Scientist: The serine that normally carries the phosphopantetheine arm of acyl carrier protein lies right in our binding site. The target is a Bacillota version of that protein, and the binder is an 87-residue minibinder.

Target sequence: MVFEKVAKILAEHKEIEVSEIHPESTLEELGLDSLDTVDLIMQFEDEFNVSLEMDEKIKTVGDIVKLIEDNME

Starting binder: SPYLFDNYEVRVLRQTDDGDPAYWVRILPRRPDGTIEFAARQNLIVRERDGRLEIEAARSAVRDPVEAPRLEREARRLALRVVRALQ

This is the structural model for those sequences.
């Protein structure tokens, strides 16, 4: 499932428990800075074999999941 | 070398959330046949501080240890040039 994979990648990156990550969690609340975001987007692209374009409207983990799902074939 | 590119597609997203302007720059090299070499993509964040442009973050998909430094230098120069042109 896309959410589960995203949550695992985020949890490993920030060294937190997967159970602390919810669709409503914001990237800001998870403590993701600019470098984290650049790294994570590239990891998601490689994991799901998609090309992802960042958008000012992407604020939550759920937004990331939707972005990935919208670009999957 | 498979890393000799004819041109680059550059995409820029301007972001204003933290006061100082920031620019998300995505550089997509094109192969001689015109297709995108996704495995050589570069993502950067350029921030303007005190009237200067700085590379705040940069990541490259290139894994080749011989080619990566050259391509990263090219990407940094291109990102700064493109953002400067937008100002």
């Amino acid at each position: 499932m896309v959410f589960e994979k995203v949550a695992k990648i985020l949890a490993e990156h920030k060294e937190i428990e997967v159970s602390e990550i919810h669709p409503e969690s914001t990237l800001e609340e998870l403590g993701l800075d600019s470098l984290d975001t650049v790294d994570l987007i590239m990891q998601f692209e490689d994991e799901f074999n998609v090309s992802l374009e960042m958008d000012e409207k992407i604020k939550t983990v759920g937004d990331i999941v939707k972005l990935i799902e919208d670009n999957m074939e | 070398s498979p890393y000799l590119f004819d041109n680059y597609e550059v995409r820029v997203l301007r972001q204003t959330d933290d006061g100082d302007p920031a620019y998300w720059v995505r550089i997509l090299p094109r192969r001689p046949d015109g297709t995108i070499e996704f495995a050589a993509r570069q993502n950067l964040i350029v921030r303007e501080r005190d009237g200067r442009l700085e590379i705040e973050a940069a990541r490259s998909a290139v894994r080749d240890p011989v080619e990566a430094p050259r391509l990263e230098r090219e990407a940094r120069r291109l990102a700064l040039r493109v953002v400067r042109a937008l100002q």

Colleague: That serine, target S34, begins a helix where L35, V38 and M42 sit among the acidic D39, E45 and D46. An acidic loop follows, and the binder covers both with its strands and a loop. Every structure and binding effect here is computed, not measured.

Scientist: Binder Q15, on strand 2, only grazes target E56. Is binding impaired by Q15N?

Colleague: No, it's predicted to be preserved. The shorter amide rests against target E56, and binder D17 gains a salt bridge to target K59, but with no net benefit we keep the starting design.

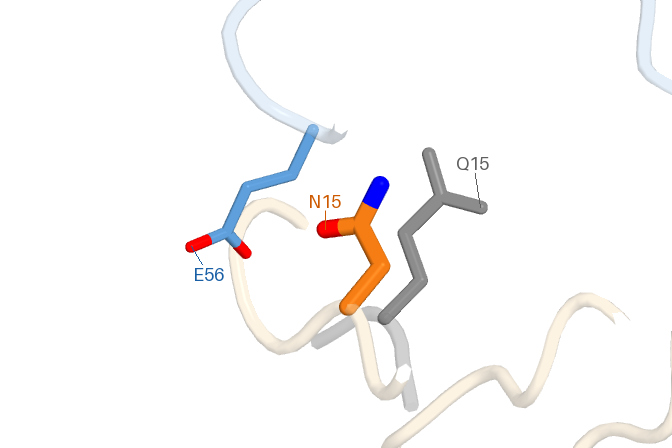
Q15N beside target E56, with the old side chain gray, the new one orange and target residues blue. Here and below, any dashes link polar atoms that lie close in one sampled model; the text counts only contacts that most of the models share.

Scientist: Binder loop residue R41 forms salt bridges with target E45 and D46, lies against M42 and E45, and hydrogen-bonds to M42's backbone. Could R41M weaken the interaction?

Colleague: Yes, the prediction is much weaker, with no reliable placement of the binder. Methionine keeps a long, flexible chain but loses the charge and hydrogen-bond donors, which probably anchor this loop to the acidic end of the helix.

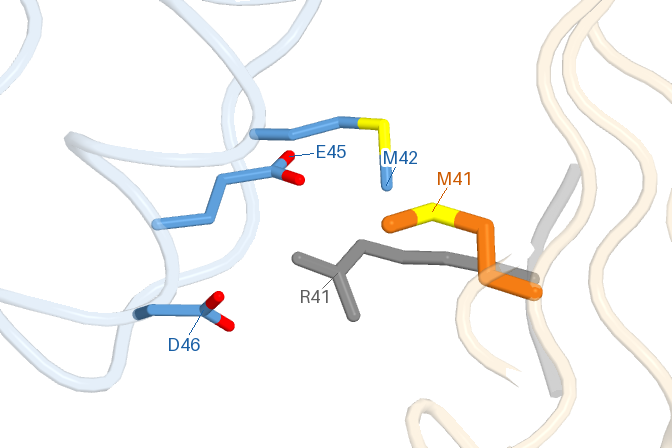
R41M with target M42, E45 and D46.

Scientist: In the same binder loop, F38 leans on target E45 and S51. Would F38K tighten or loosen the grip?

Colleague: Loosen it, in the model, and the bound arrangement becomes uncertain. Lysine might seem suited to an acidic neighbor, but its charge apparently can't replace the ring's broad packing surface.

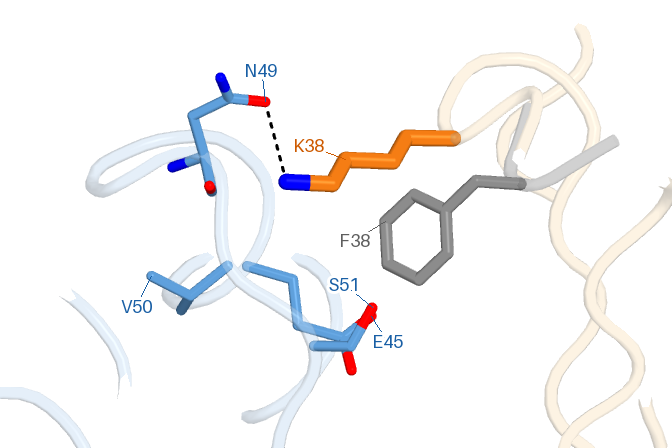
F38K with target E45, N49, V50 and S51.

Scientist: Back at binder R41, the partner of target E45 and D46, is binding impaired by R41W?

Colleague: Yes, predicted binding is severely impaired, and no dependable pose emerges. Neither a flexible hydrophobic chain nor a large ring substitutes for arginine, which suggests that its charged contacts matter.

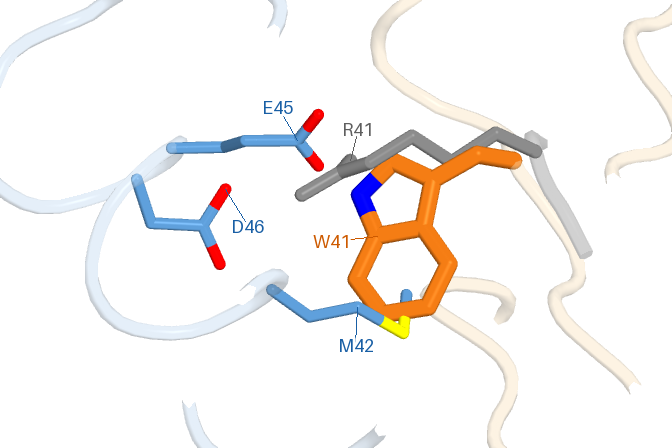
R41W laid onto the earlier design's pose, with target M42, E45 and D46.

Scientist: Binder R14, on strand 2, just brushes target E56. Could R14H weaken the interaction?

Colleague: Unlikely; it's expected to stay similar. Histidine makes the same marginal contact. This arginine has no salt bridge to the target to lose, which may explain the tolerance.

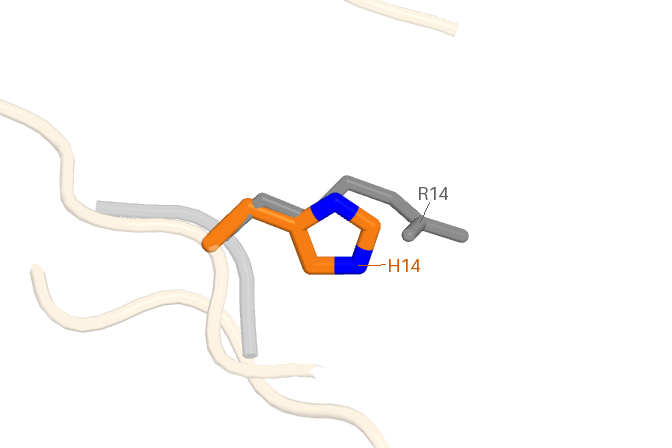
R14H, with no target residue close enough to be drawn.

Scientist: Would Q15S tighten or loosen the grip, given the binder glutamine's faint contact with target E56?

Colleague: Neither, by the prediction. Serine also hardly reaches E56, so little seems to be at stake in that contact. Binder R41 stops packing against target E45, at no evident cost.

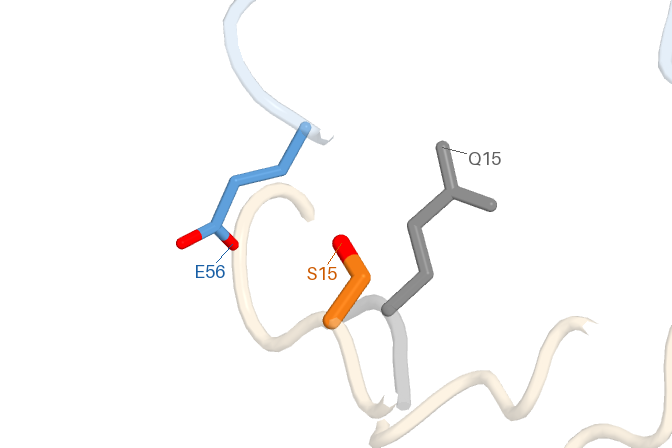
Q15S with target E56.

Scientist: Binder L13, also on strand 2, sits against target D55. Is binding impaired by L13E?

Colleague: Yes, it's computed to be impaired, and the model can't place the binder confidently. A likely cause is repulsion, since the new carboxylate would face the target loop carrying E53, D55 and E56.

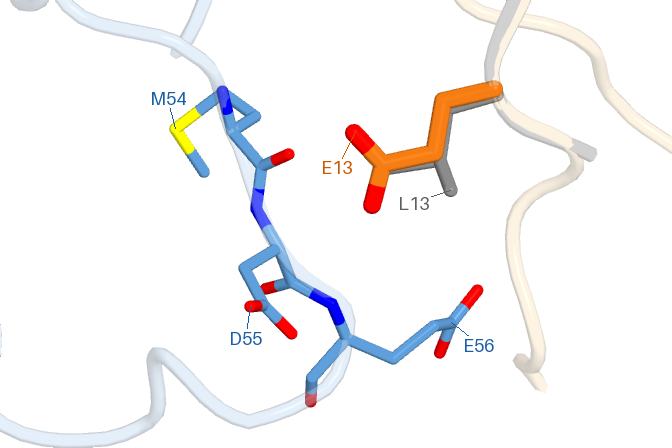
L13E laid onto the earlier design's pose, with target M54, D55 and E56.

Scientist: On strand 3, binder R26 makes salt bridges to target E45 and E53. Could R26Y weaken the interaction?

Colleague: Yes, it's predicted to, leaving no trustworthy pose. Arginine links an acid on the target's helix to another on its loop, and a neutral tyrosine presumably can't hold both.

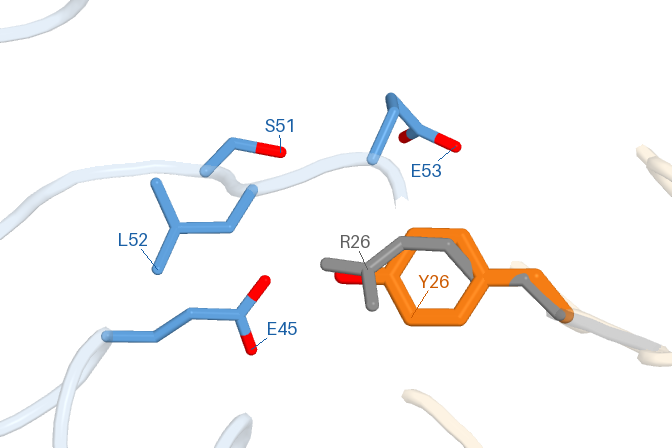
R26Y laid onto the earlier design's pose, with target E45, S51, L52 and E53.

Scientist: Take binder L13 again, against target D55. Would L13M tighten or loosen the grip?

Colleague: Neither, as modelled. Methionine touches target M54 and D55, while binder R26 gains a hydrogen bond to the backbone of target L52. Set beside glutamate, this suggests that position 13 suits an uncharged, hydrophobic chain.

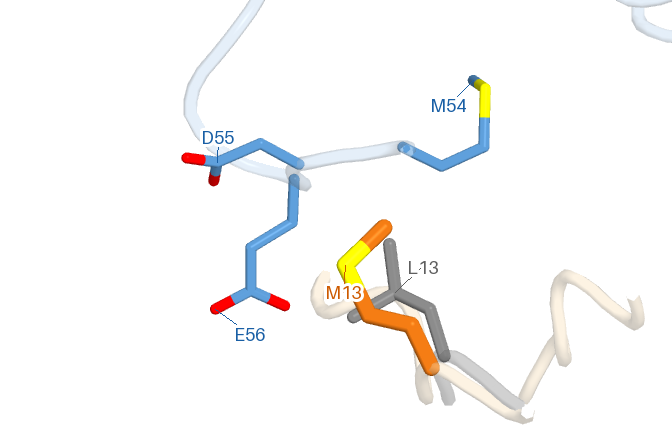
L13M with target M54, D55 and E56.

Scientist: Binder N43, on strand 4, contacts target M42. Is binding impaired by N43W?

Colleague: No, predicted binding holds steady. The ring spreads over target V38, I41 and M42, and binder R26 bonds to the backbone of target L52, but binder W24 loses target M54. The gains and loss may cancel. The starting binder remains the best design so far.

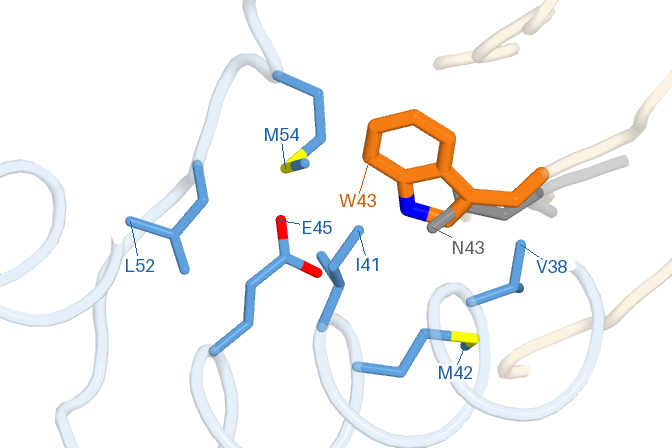
N43W with target V38, I41, M42, E45, L52 and M54.

Scientist: Could R14V weaken the interaction, replacing the binder arginine that skims target E56?

Colleague: Unlikely; the computed result is similar. Valine skims E56 too, while binder R11 adds packing against target E53, and binder R59 against target M42. As with histidine, position 14 looks peripheral.

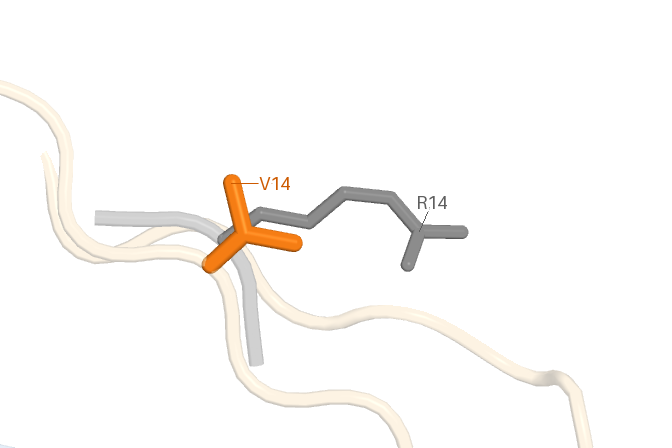
R14V, with no target residue near enough to show.

Scientist: Binder S60, on strand 5, scarcely meets target M42. Would S60A tighten or loosen the grip?

Colleague: Neither is expected. Alanine's contact is just as faint, so the hydroxyl seems dispensable. Binder D17, R26 and R59 gain contacts with target K59, L52 and M42 respectively, and binder W24 loses target T37, to no overall effect.

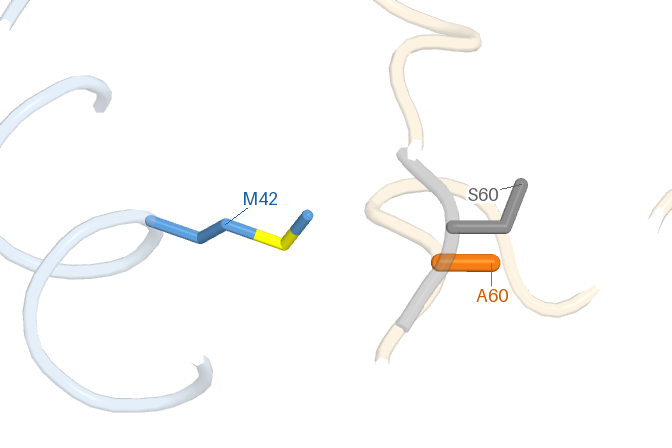
S60A with target M42.

Scientist: On that strand, binder A57 nestles against target L35. Is binding impaired by A57M?

Colleague: Yes, the prediction is weaker, with no convincing bound structure. Methionine suits leucine chemically, but there's probably room here only for something small.

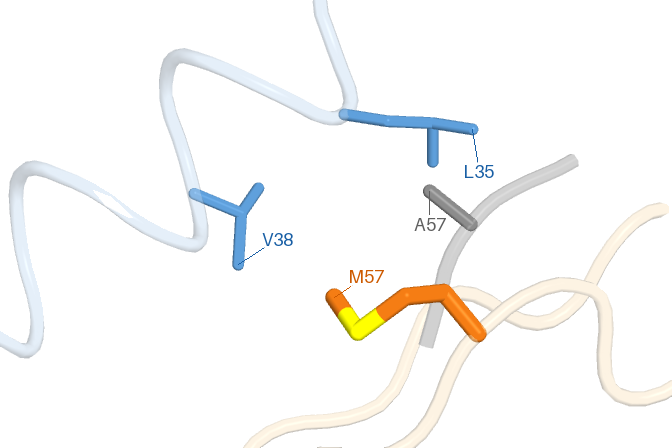
A57M with target L35 and V38.

Scientist: Could F38G weaken the interaction? It removes the binder ring lying on target E45 and S51.

Colleague: Yes, modelled binding weakens and the pose is uncertain. Glycine leaves no side chain to pack, and may also make the loop floppier.

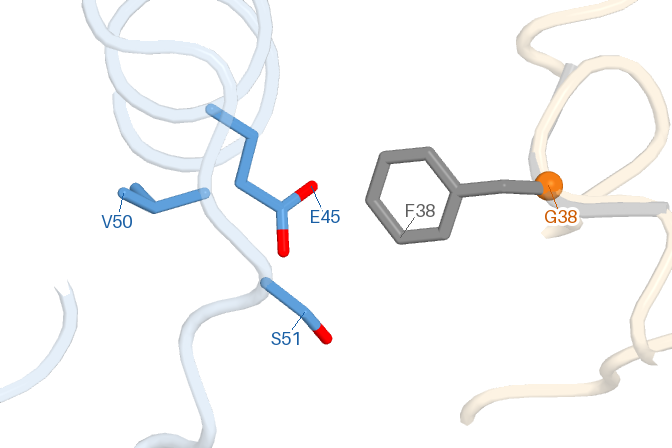
F38G laid onto the earlier design's pose, with target E45, V50 and S51.

Scientist: Would Q15E tighten or loosen the grip, where the binder lightly touches target E56?

Colleague: Neither, the prediction says. Glutamate has no lasting target contact, and binder W24 picks up target I41. Unlike at position 13, the acid can perhaps stay clear of the target's negative charges.

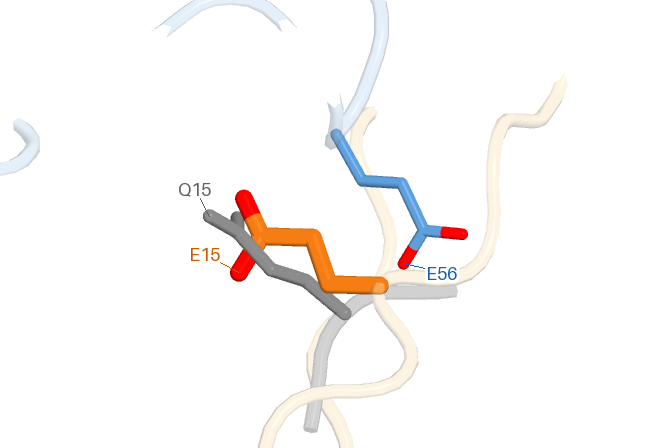
Q15E with target E56.

Scientist: Is binding impaired by F38I, which swaps the binder's ring over target E45 and S51 for a branched chain?

Colleague: Yes, it's predicted to be, again without a reliable pose. Lysine, glycine and isoleucine all fall short, so the flat aromatic shape probably matters beyond hydrophobicity alone.

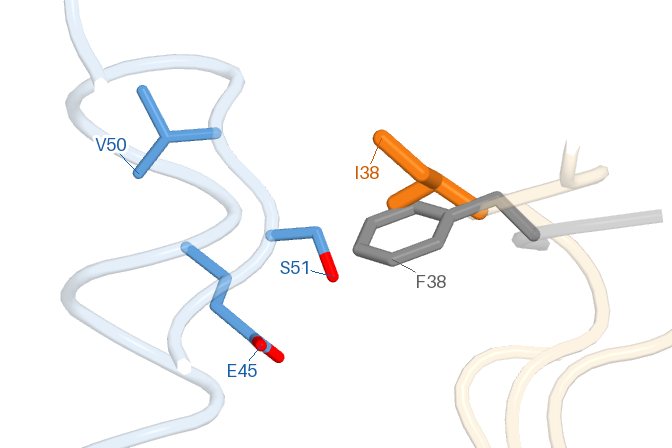
F38I with target E45, V50 and S51.

Scientist: Binder D17, on strand 2, has no consistent target contact. Could D17T weaken the interaction?

Colleague: Unlikely; it's expected to stay about level. Threonine finds no regular partner either, which may be why, although binder W24 loses target T37. We still carry no mutation forward.

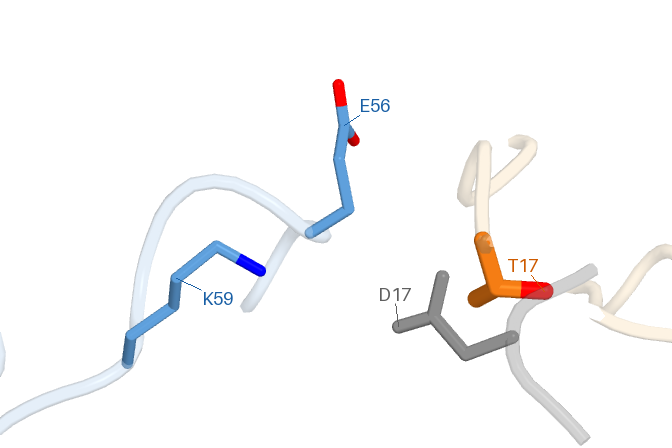
D17T with target E56 and K59.

Scientist: Binder W24, on strand 3, presses against target T37, V38 and M54. Would W24I tighten or loosen the grip?

Colleague: Tighten it greatly, according to the prediction. Isoleucine keeps target T37 and V38 and trades M54 for S34. Binder Q15 now hydrogen-bonds to the backbone of target L32 and D33, and binder L13 reaches target E56. Meanwhile binder R41 loses its contacts with target M42, and the binder's own E56 loses its hydrogen bond to target S34.

The smaller, beta-branched side chain suits a strand and plausibly lets the sheet settle closer to the start of the target helix. This becomes the best design so far.

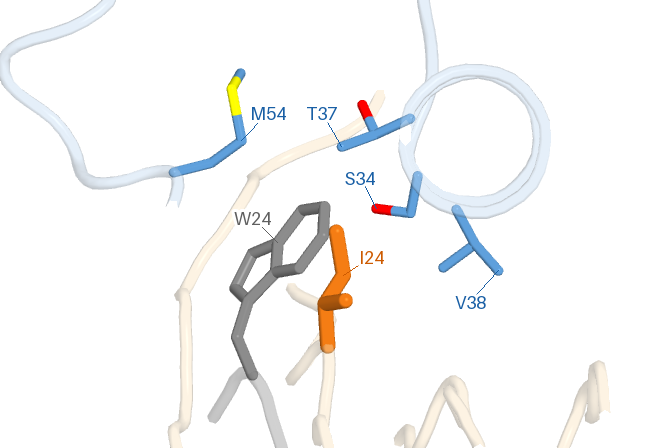
W24I with target S34, T37, V38 and M54.

Scientist: With W24I in place, binder E67 on helix 1 has no persistent contact with the target. Is binding impaired by E67R?

Colleague: Not at all; it's predicted to be enhanced over W24I alone, so we keep it. Arginine has no persistent target contact either, so contacts don't explain the gain. A more positive binder may suit this acidic target, or the mutation may help the binder's own fold.

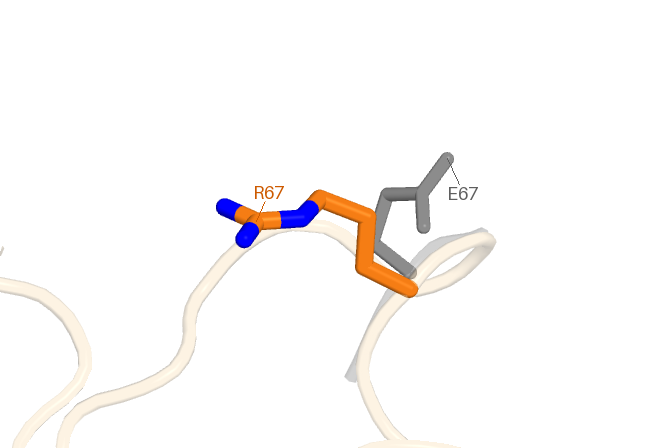
E67R, with no target residue close enough to appear.

Scientist: Which design comes out best overall?

Colleague: W24I/E67R, which is predicted to bind far better than the start and has a confidently modelled interface.

Its sequence is: SPYLFDNYEVRVLRQTDDGDPAYIVRILPRRPDGTIEFAARQNLIVRERDGRLEIEAARSAVRDPVRAPRLEREARRLALRVVRALQ

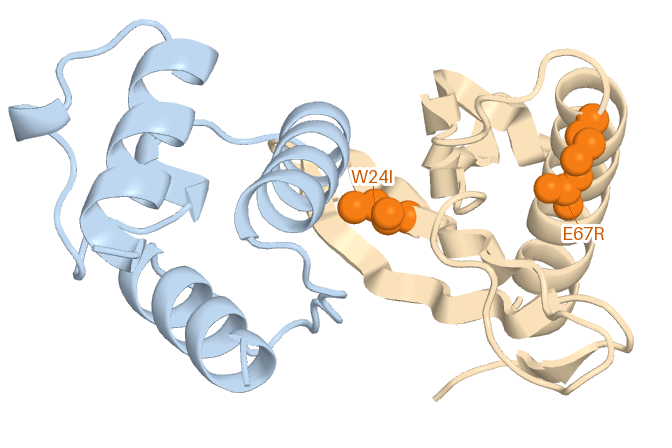
The whole final complex, with the target pale blue, the binder pale orange and the W24I/E67R side chains as orange spheres.

Scientist: So what does this target want from a binder?

Colleague: The predictions favor compact hydrophobic packing on the target helix, with arginines meeting the surrounding acids. Binder I24 and I45 together cover target S34, L35, T37 and V38, and isoleucine does much better than tryptophan at 24. Binder R41 pairs with target E45 and D46, and binder R26 with target E45 and the backbone of L52. Binder R11 and R59 pair with target E53 and D39 respectively, though no mutation tests them or I45.

They also favor an aromatic ring at binder position 38 and leucine or methionine at 13. In the final design, binder Q15 hydrogen-bonds to target L32, D33 and T37, and binder D17 to target S34, so the tolerance those two positions show alongside W24 may no longer hold.

The predictions argue against neutral replacements for binder R41 or R26, losing the ring at 38, an acid at 13 and bulk at 57. Extra contact alone, as with tryptophan at 43, needn't improve predicted binding.